A nanobody against a Micrococcaceae endonuclease domain, one variant at a time

The target is an endonuclease domain-containing protein from Micrococcaceae, and the sequence below may be only one domain of it. Endonucleases cut nucleic acid strands internally. Every structure and every outcome described here is a computer prediction; none of it has been tested at the bench.

Target sequence: MTARAAVELLRPGVDSPPESRLRLLIHNAGLPEPEVNQWIAGPDGRAISRPDLQYRRLRIALEYEGEHHLLDPAQWHRDIERDDRLRQVGWVVLRFTKKHLRQENAPATVEKIRRTLLDRGWRPGQSV

The binder is a nanobody, a single antibody domain that usually meets its target through three loops, CDR1 to CDR3. Its residues are numbered sequentially along the chain shown.

Starting nanobody: EVQLVESGGGLVQAGGSLRLSCVASGITIEYKDMAWYRQPPGNERDWVATIIVELTFYADSVKGRFTVSRDNAKNTLYLQMNSLEPEDTATYYCWDPGRQIWGQGTLVTVSS

Folding the sequences together gives this model.
């Protein structure tokens, strides 16, 4: 990915989906590549959620929150219930907004992801 | 093109044991969430057991008698069933919740 393409992918809502921009941030920071579009099961084997990005072995889910979700009380309650079920099976959920994806905030966003990877047992040079 | 193929079912007397296998192809099952379900004759599918990374969960009706495990080298999920009862008679299915894929099922019949 070229430097120009990376800048275009970081533009808020213009050139790429936010989850693609989050993947690019992770890639450019040298962090391990997450899985995409995989369902997570609860204890009863039923699917709980399908996070944008995940590190399955470490049980880290990464979610982008659009403004629509933040302003919808019914969706907010469903998100809380879903997160509770994920915690029951050992998942940590990191949620990011478009503010987190802006270039001035990218170092802090990367550091949050890195710290979570380390806390869950990942070490630099290891695959996930 | 992902497939799950169950085997190991059959007729067994009450109190006996069976081990079911689910061989996966097209995916690697290491660290994936996997589950076993069963469908008794004339009834809906009931959850039996789930393995999530190294965590295992069991339905109350089978807890202490059944064990779910996996062999990563053989890409195979197992269900060890001990102290079988006639109520365990069912078609047993392997389930991949991540891709929402079922196997074809293997029949277990437990006779009195």
């Amino acid at each position: 990915m070229t430097a120009r393409a990376a800048v275009e992918l970081l533009r808020p809502g213009v050139d790429s989906p936010p989850e693609s921009r989050l993947r690019l941030l992770i890639h450019n920071a040298g962090l391990p590549e997450p899985e995409v579009n995989q369902w997570i099961a609860g204890p009863d084997g039923r699917a709980i959620s399908r996070p944008d990005l995940q590190y399955r072995r470490l049980r880290i889910a990464l979610e982008y929150e659009g403004e629509h979700h933040l302003l919808d009380p019914a969706q907010w309650h469903r998100d809380i219930e879903r997160d509770d079920r994920l915690r029951q099976v050992g998942w940590v959920v990191l949620r990011f907004t478009k503010k987190h994806l802006r270039q001035e905030n990218a170092p802090a966003t990367v550091e949050k992801i890195r710290r979570t990877l380390l806390d869950r047992g990942w070490r630099p040079g290891q695959s996930v | 093109e992902v497939q799950l193929v169950e085997s190991g079912g059959g007729l067994v007397q009450a109190g006996g044991s069976l081990r079911l296998s689910c061989v996966a192809s097209g995916i690697t099952i290491e660290y994936k969430d996997m589950a076993w379900y069963r469908q008794p004759p004339g009834n809906e599918r009931d959850w039996v057991a789930t393995i999530i990374v190294e965590l295992t969960f069991y339905a109350d009706s089978v807890k202490g008698r059944f064990t779910v495990s996996r062999d990563n080298a053989k890409n195979t999920l197992y269900l060890q069933m001990n102290s079988l009862e006639p109520e365990d008679t069912a078609t047993y299915y392997c389930w991949d919740p991540g891709r929402q894929i079922w196997g074809q099922g293997t029949l277990v019949t437990v006779s009195s």

The site on the target mixes two kinds of surface. One is rich in positive charge: Arg56 and Arg57 on a helix, with Arg59 on a neighbouring strand. The other is flatter and less polar: strand residues Ile40, Ala41 and Ala47, helix residue Val89, and loop residues Trp39 and Pro43. Glu35, Gln38 and Asp44 add polar groups at the loops.

In the starting model, CDR1 faces the arginines, with binder Asp33 forming a salt bridge to target Arg56. CDR2 covers Pro43, Gly45, Val89 and Arg59, while CDR3 lies along Trp39 and Ala41. This is the first baseline. Each variant below is compared with the baseline of the moment and replaces it only if predicted to be better.

1. The first variant is Y31R/F57L, with one change in CDR1 and one in CDR2. It is predicted to bind more weakly, so the baseline stays. In the baseline, binder Tyr31 lies against target Arg57 and binder Phe57 against target Pro43. The new side chains have no dependable modelled position. Placing a positive Arg31 near a positive target arginine is a plausible cause, but the two changes are not separated.

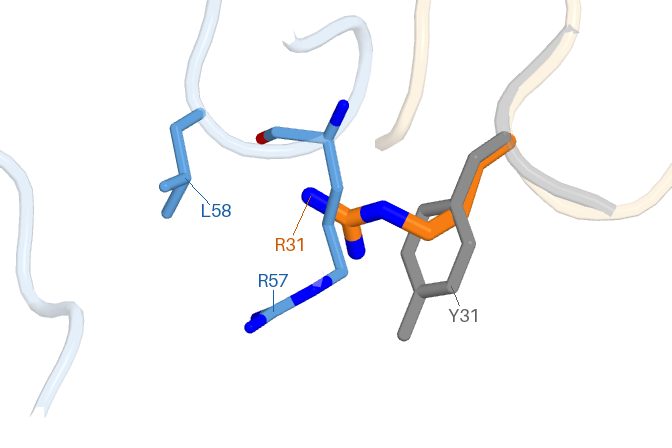
Y31R, with the old side chain in gray, the new one in orange and target residues Arg57 and Leu58 in blue, laid onto the earlier design's pose. The close-ups each come from a single predicted structure, whose polar contacts are dashed; some don't hold up in repeat predictions, and the text doesn't count them.

2. Next comes D33Y/G98I, in CDR1 and CDR3. The modelled interface deteriorates, and the baseline is kept. Binder Asp33 had bonded to the backbone of target Ala41 and paired with target Arg56; Gly98 had shared a backbone-to-backbone hydrogen bond with target Trp39. Tyrosine cannot replace the negative charge of Asp33, which probably matters beside arginines, though Ile98 may contribute too.

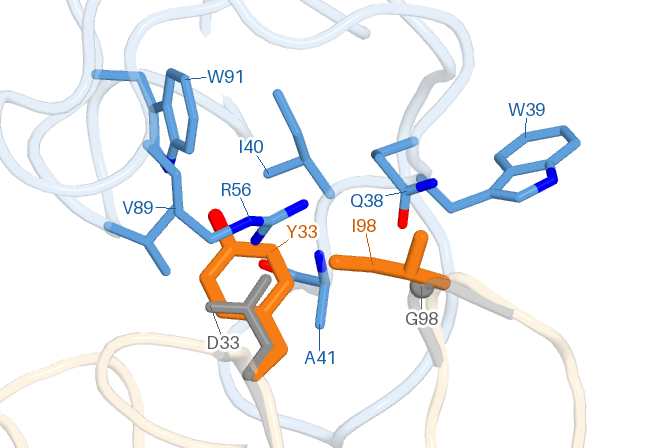
D33Y and G98I near target residues Trp39, Ala41 and Arg56, laid onto the earlier design's pose.

3. The variant F57N/Q100R changes CDR2 and CDR3. It is expected to be a weaker binder and is set aside. Phe57 had rested on target Pro43, and Gln100 on target Trp39. Asparagine is smaller and more polar than phenylalanine, so it may cover the proline less well. What Arg100 does is unclear, because the model does not place it reliably.

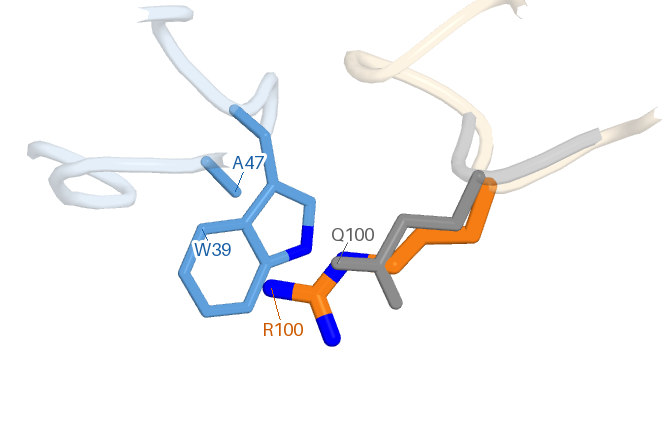
Q100R near target residues Trp39 and Ala47, laid onto the earlier design's pose.

4. K32R/R99G pairs a CDR1 change with a CDR3 change. The predicted effect is positive, and this variant becomes the baseline. At position 32 one positive side chain replaces another, still close to target Arg56. Binder Arg99 had only grazed target Gln38, and Gly99 makes no steady contact. Removing a positive charge near an arginine-rich surface may help, but the contacts do not show which change matters.

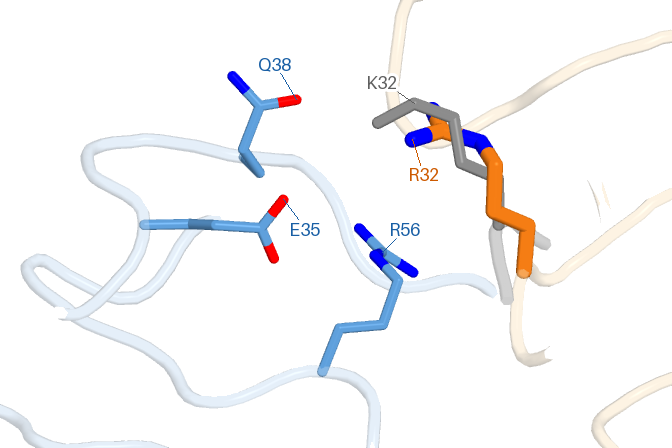
K32R near target residues Glu35, Gln38 and Arg56.

5. D33E/G98L returns to two positions already seen. It is predicted to bind far more weakly, and the baseline holds. Asp33 now pairs with both target Arg56 and Arg59 and bonds to the backbone of Ala41, while Gly98 lightly touches Gln38, Trp39 and Arg56. Glutamate keeps the negative charge but is longer, so charge alone may not be enough here. Leu98 could equally be responsible.

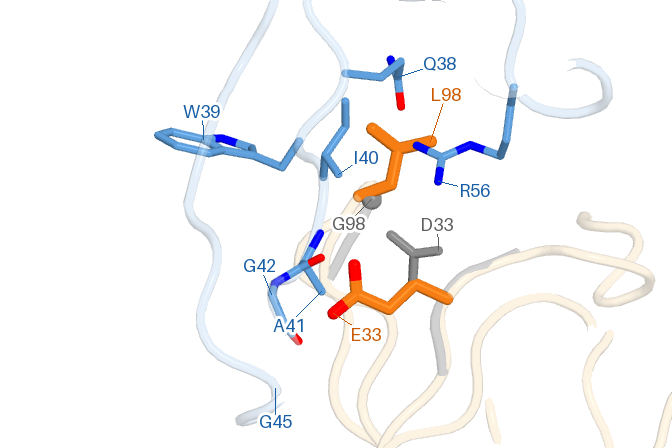
D33E and G98L near target residues Trp39, Ala41 and Arg56, laid onto the earlier design's pose.

6. In Y31Q/F57E, both aromatic side chains give way to polar ones. The modelled interface deteriorates badly, and nothing is carried forward. Tyr31 had covered target Arg57, with its own backbone bonded to target Arg59; Phe57 had covered target Pro43. Neither replacement settles into a trustworthy position. Losing two aromatic surfaces at once is a likely reason, though their shares cannot be divided.

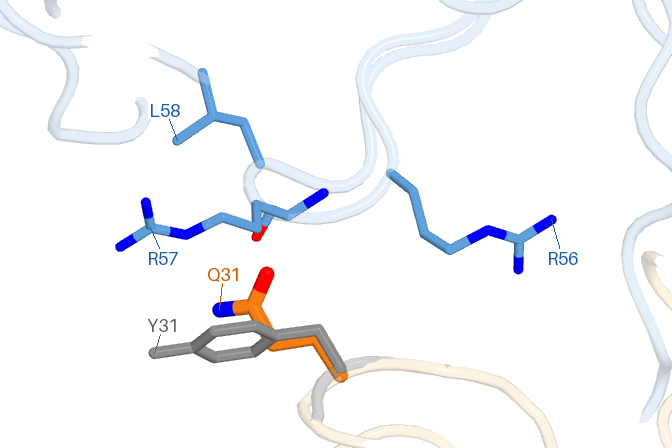
Y31Q near target residues Arg56, Arg57 and Leu58, laid onto the earlier design's pose.

7. R32Y/G99P changes the two positions altered in the present baseline. The predicted effect is essentially neutral, so the baseline remains. Tyr32 lies against target Arg56, and binder Asp96 gains a salt bridge to that same arginine. In exchange, Asp33 loses its contacts with Ala41 and its salt bridge with Arg56. These gains and losses may roughly cancel.

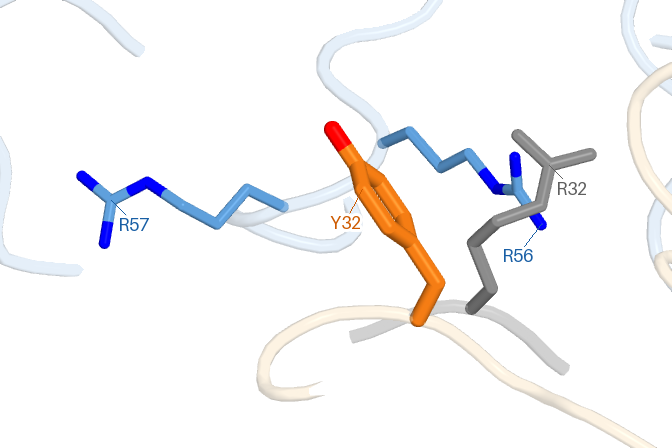
R32Y near target residues Arg56 and Arg57.

8. P97V/Q100Y alters two CDR3 residues. This variant is expected to be a stronger binder and becomes the baseline. Pro97 had touched target Ala41; Val97 reaches both Ala41 and Ala47. Tyr100 stays on target Trp39, as Gln100 did. Elsewhere, Arg32 gains a hydrogen bond to target Gln38 and Ile52 gains contact with Ala41, while Trp47 loses its bond to the Asp44 backbone. The wider non-polar contact of Val97 is a reasonable, unproven explanation.

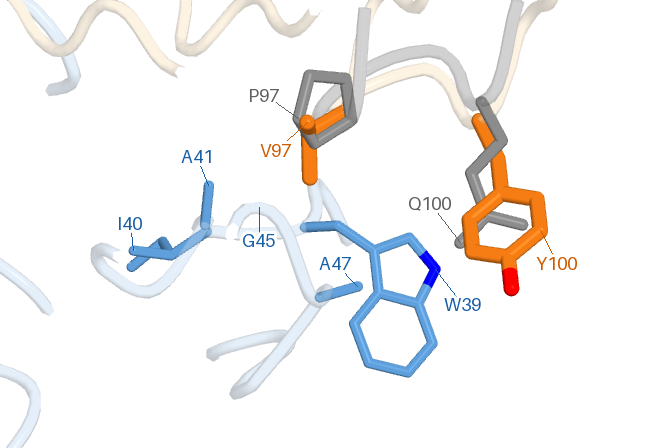
P97V and Q100Y near target residues Trp39, Ala41 and Ala47.

9. E30K/V53G touches CDR1 and CDR2. It is predicted to bind more weakly, and the baseline is retained. Position 30 makes no steady contact before or after. Val53 had rested against target Arg59, which Gly53 only grazes. Phe57 gains contact with target Val89, but Arg32 no longer covers Arg56. The lost side chain at 53 may explain the result, although Lys30 also adds positive charge.

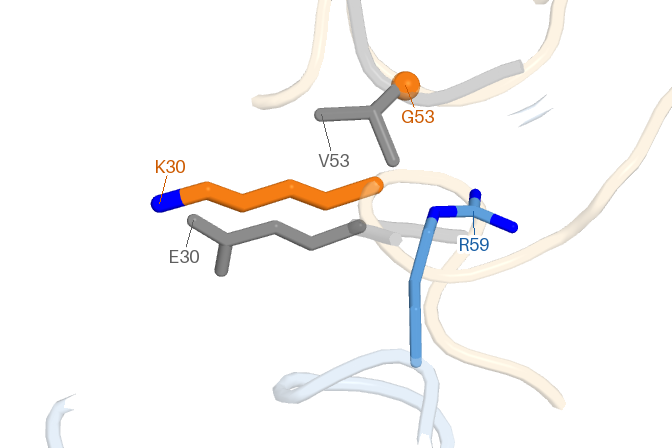
V53G and E30K near target residue Arg59.

10. Y31F/W95S combines a subtle CDR1 change with a drastic one in CDR3. The modelled interface deteriorates sharply, leaving the baseline in place. Phenylalanine keeps the ring of Tyr31, which lies on target Arg57, but drops the hydroxyl. Trp95 touches target Gly45 and Ala47 only lightly, yet serine removes nearly all its bulk. That loss of size may dominate, but the pairing leaves it open.

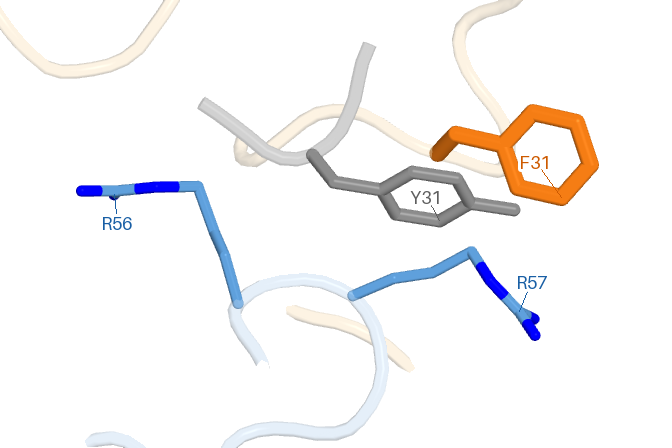
Y31F near target residues Arg56 and Arg57.

11. T50N/W95N also changes Trp95, this time alongside CDR2. It is expected to be a much weaker binder and is not adopted. Thr50 had bonded to the backbone of target Gly45 and rested against it, with Trp95 lightly touching Gly45 and Ala47. The replacements cannot be placed with confidence. Small, polar Asn95 may again be a poor stand-in for tryptophan, while Asn50 remains untested alone.

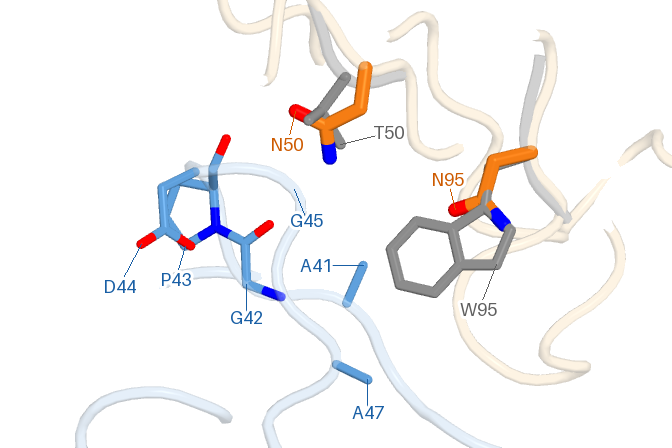
T50N and W95N near target residues Pro43, Gly45 and Ala47, laid onto the earlier design's pose.

12. R32L/G98A is predicted to bind far more weakly, so the baseline stands. Here the whole binder shifts. Arg32 had bonded to target Gln38 and covered Arg56; Leu32 only skims Arg57. Ala98 loses the backbone bond to Trp39 and sits against Arg56 and Arg57 instead. Tyr31 leaves Arg57, and Asp33 leaves Ala41. Leucine cannot supply the polar contact with Gln38, a probable part of the problem.

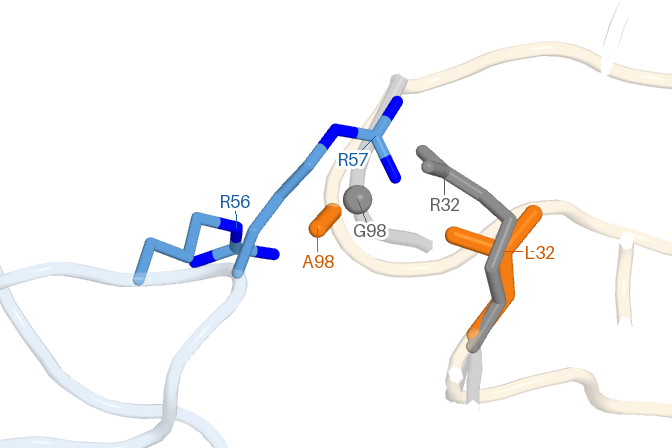
R32L and G98A near target residues Arg56 and Arg57, with the old binder laid onto the new pose.

13. Y31W/G98L puts larger side chains at both positions. The predicted effect is strongly negative, and the baseline is unchanged. Trp31 remains aromatic, as Tyr31 was against target Arg57, so an aromatic ring does not guarantee success here. Leu98 replaces the glycine that shares a backbone bond with target Trp39. Added bulk may be poorly tolerated, but at which position is unknown.

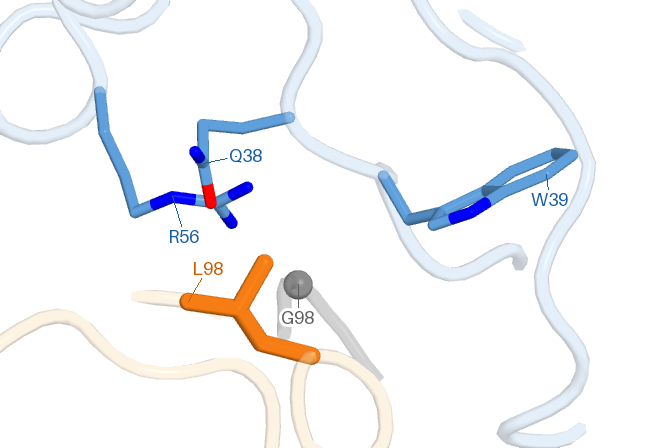
G98L near target residues Gln38, Trp39 and Arg56.

14. Y31M/R32K makes two neighbouring CDR1 changes. It is expected to be a far weaker binder, and the baseline survives. Met31 only brushes target Arg56 and Arg57. Lys32 keeps its positive charge near Arg56 but loses both the hydrogen bond to Gln38 and the cover over Arg56. Val53 also leaves Arg59. Methionine's lack of an aromatic ring may contribute, alongside the weaker contacts of Lys32.

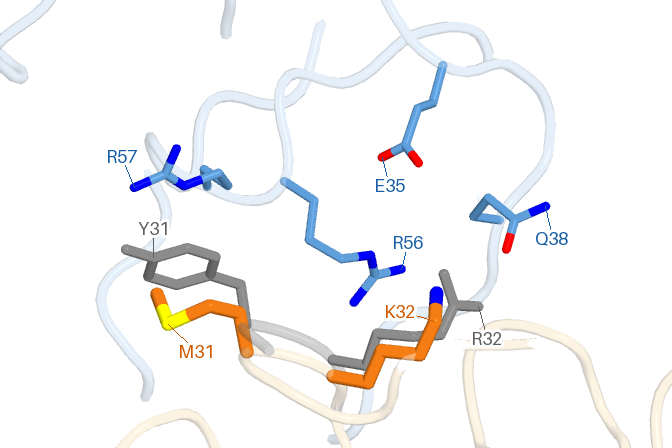
R32K and Y31M near target residues Gln38, Arg56 and Arg57.

15. V97F/G98S enlarges two adjacent CDR3 residues. The modelled interface deteriorates severely, and the variant goes no further. Val97 had touched target Ala41 and Ala47, next to the backbone bond between Gly98 and Trp39. Phenylalanine is non-polar like valine but much larger, so size is a possible obstacle. Ser98 adds a side chain too, and the model resolves neither position clearly.

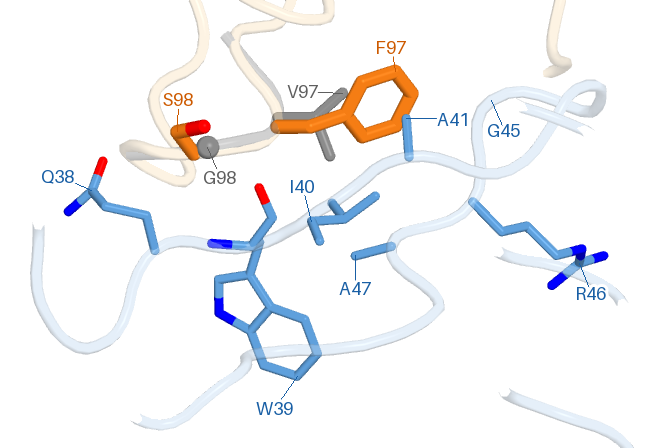
V97F and G98S near target residues Trp39, Ala41 and Ala47, laid onto the earlier design's pose.

16. V53N/F57L/Y100Q makes three changes, restoring the original glutamine at 100. It is predicted to bind more tightly and becomes the baseline. Asn53 touches target Arg59 less than Val53 did, while Leu57 stays on Pro43 and Gln100 on Trp39. Tyr31 now also covers Arg56, and Val97 reaches Trp39 and Ile40. Trp47 leaves Pro43, and Tyr37 loses its bond to the Gly45 backbone. Leucine's non-polar character suits the proline, but the overall gain has no single clear source.

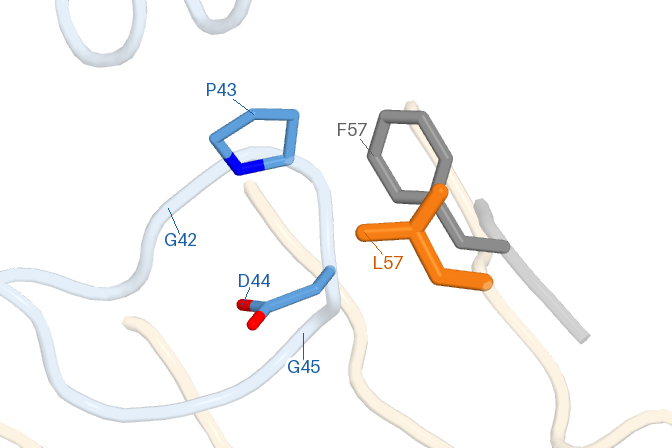
F57L near target residues Pro43, Asp44 and Gly45.

17. Y31T/N53D follows, in CDR1 and CDR2. The predicted effect is strongly negative, so the baseline stays. Tyr31 had covered target Arg56 and Arg57, whereas Asn53 only grazed Arg59. Threonine is small and has no ring, which probably costs cover over the arginines. Asp53 brings a negative charge near Arg59, yet any benefit from it does not rescue the pair.

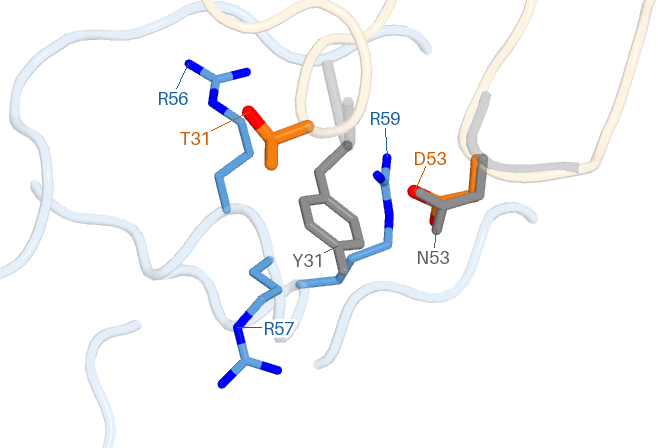
Y31T and N53D near target residues Arg56, Arg57 and Arg59, laid onto the earlier design's pose.

18. I52V/G98A makes two conservative-looking changes. It is predicted to bind far more weakly, and the baseline is kept. Ile52 had lain against target Ala41 and Val89, and Gly98 had held its backbone bond to Trp39. Valine is slightly smaller than isoleucine, and alanine slightly larger than glycine. Either difference could matter, but the contacts do not settle which.

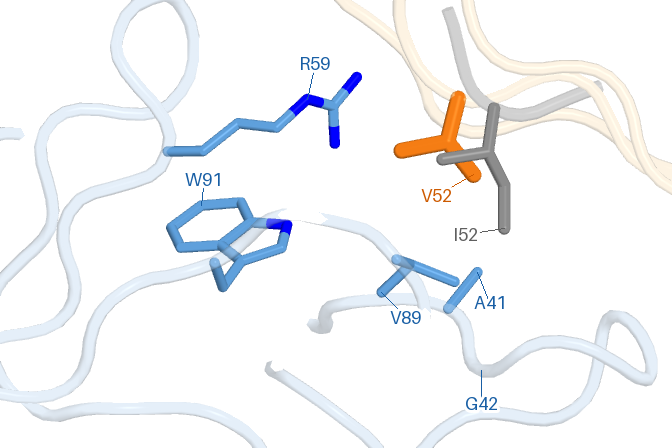
I52V near target residues Ala41, Arg59 and Val89.

The best design overall is therefore the V53N/F57L/Y100Q variant, which also carries K32R, R99G and P97V. It is predicted to bind far more tightly than the starting nanobody, though confidence in its modelled interface is only moderate.

Final nanobody: EVQLVESGGGLVQAGGSLRLSCVASGITIEYRDMAWYRQPPGNERDWVATIINELTLYADSVKGRFTVSRDNAKNTLYLQMNSLEPEDTATYYCWDVGGQIWGQGTLVTVSS

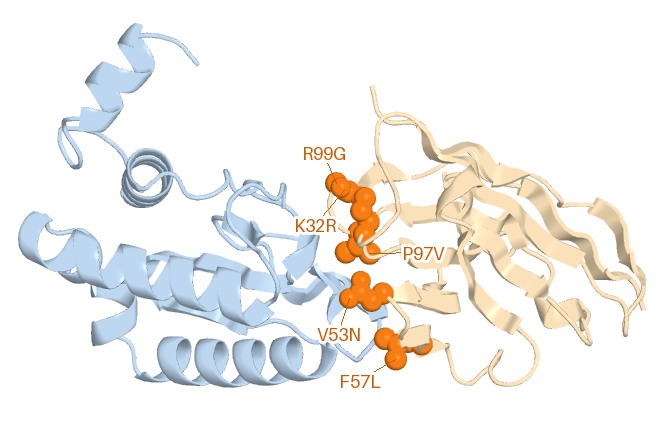
The whole final complex, with the target in pale blue, the binder in pale orange and side chains that differ from the start as orange spheres.

What does this target want from a binder? Because every variant combines changes, these lessons are what the predictions favor, not proof about single residues. Facing the target's arginines, they favor Tyr31: Arg, Gln, Phe, Trp, Met and Thr all appear only in weaker variants. Asp33 supplies a negative charge there, and neither Tyr nor the longer Glu appears in a better one. Arg32 looks preferable to Lys or Leu, while Tyr32 came out level in its pairing.

Along the flatter surface, the predictions favor a medium non-polar residue at 97, where Val does better than Phe, and glycine at 98, where Ile, Leu, Ala and Ser all accompany losses. At 57, a non-polar side chain over Pro43 seems best; Leu appears in both a weaker and a stronger variant, whereas Asn and Glu appear only in weaker ones. Position 100 accepts Gln or Tyr against Trp39, with Arg less promising. Thr50, Ile52 and Trp95 are best left alone on present evidence, and Asn53 is favored over Gly or Asp. The things to avoid are extra positive charge facing the arginines, side chains at 98, and small or polar replacements for residues that cover non-polar surface.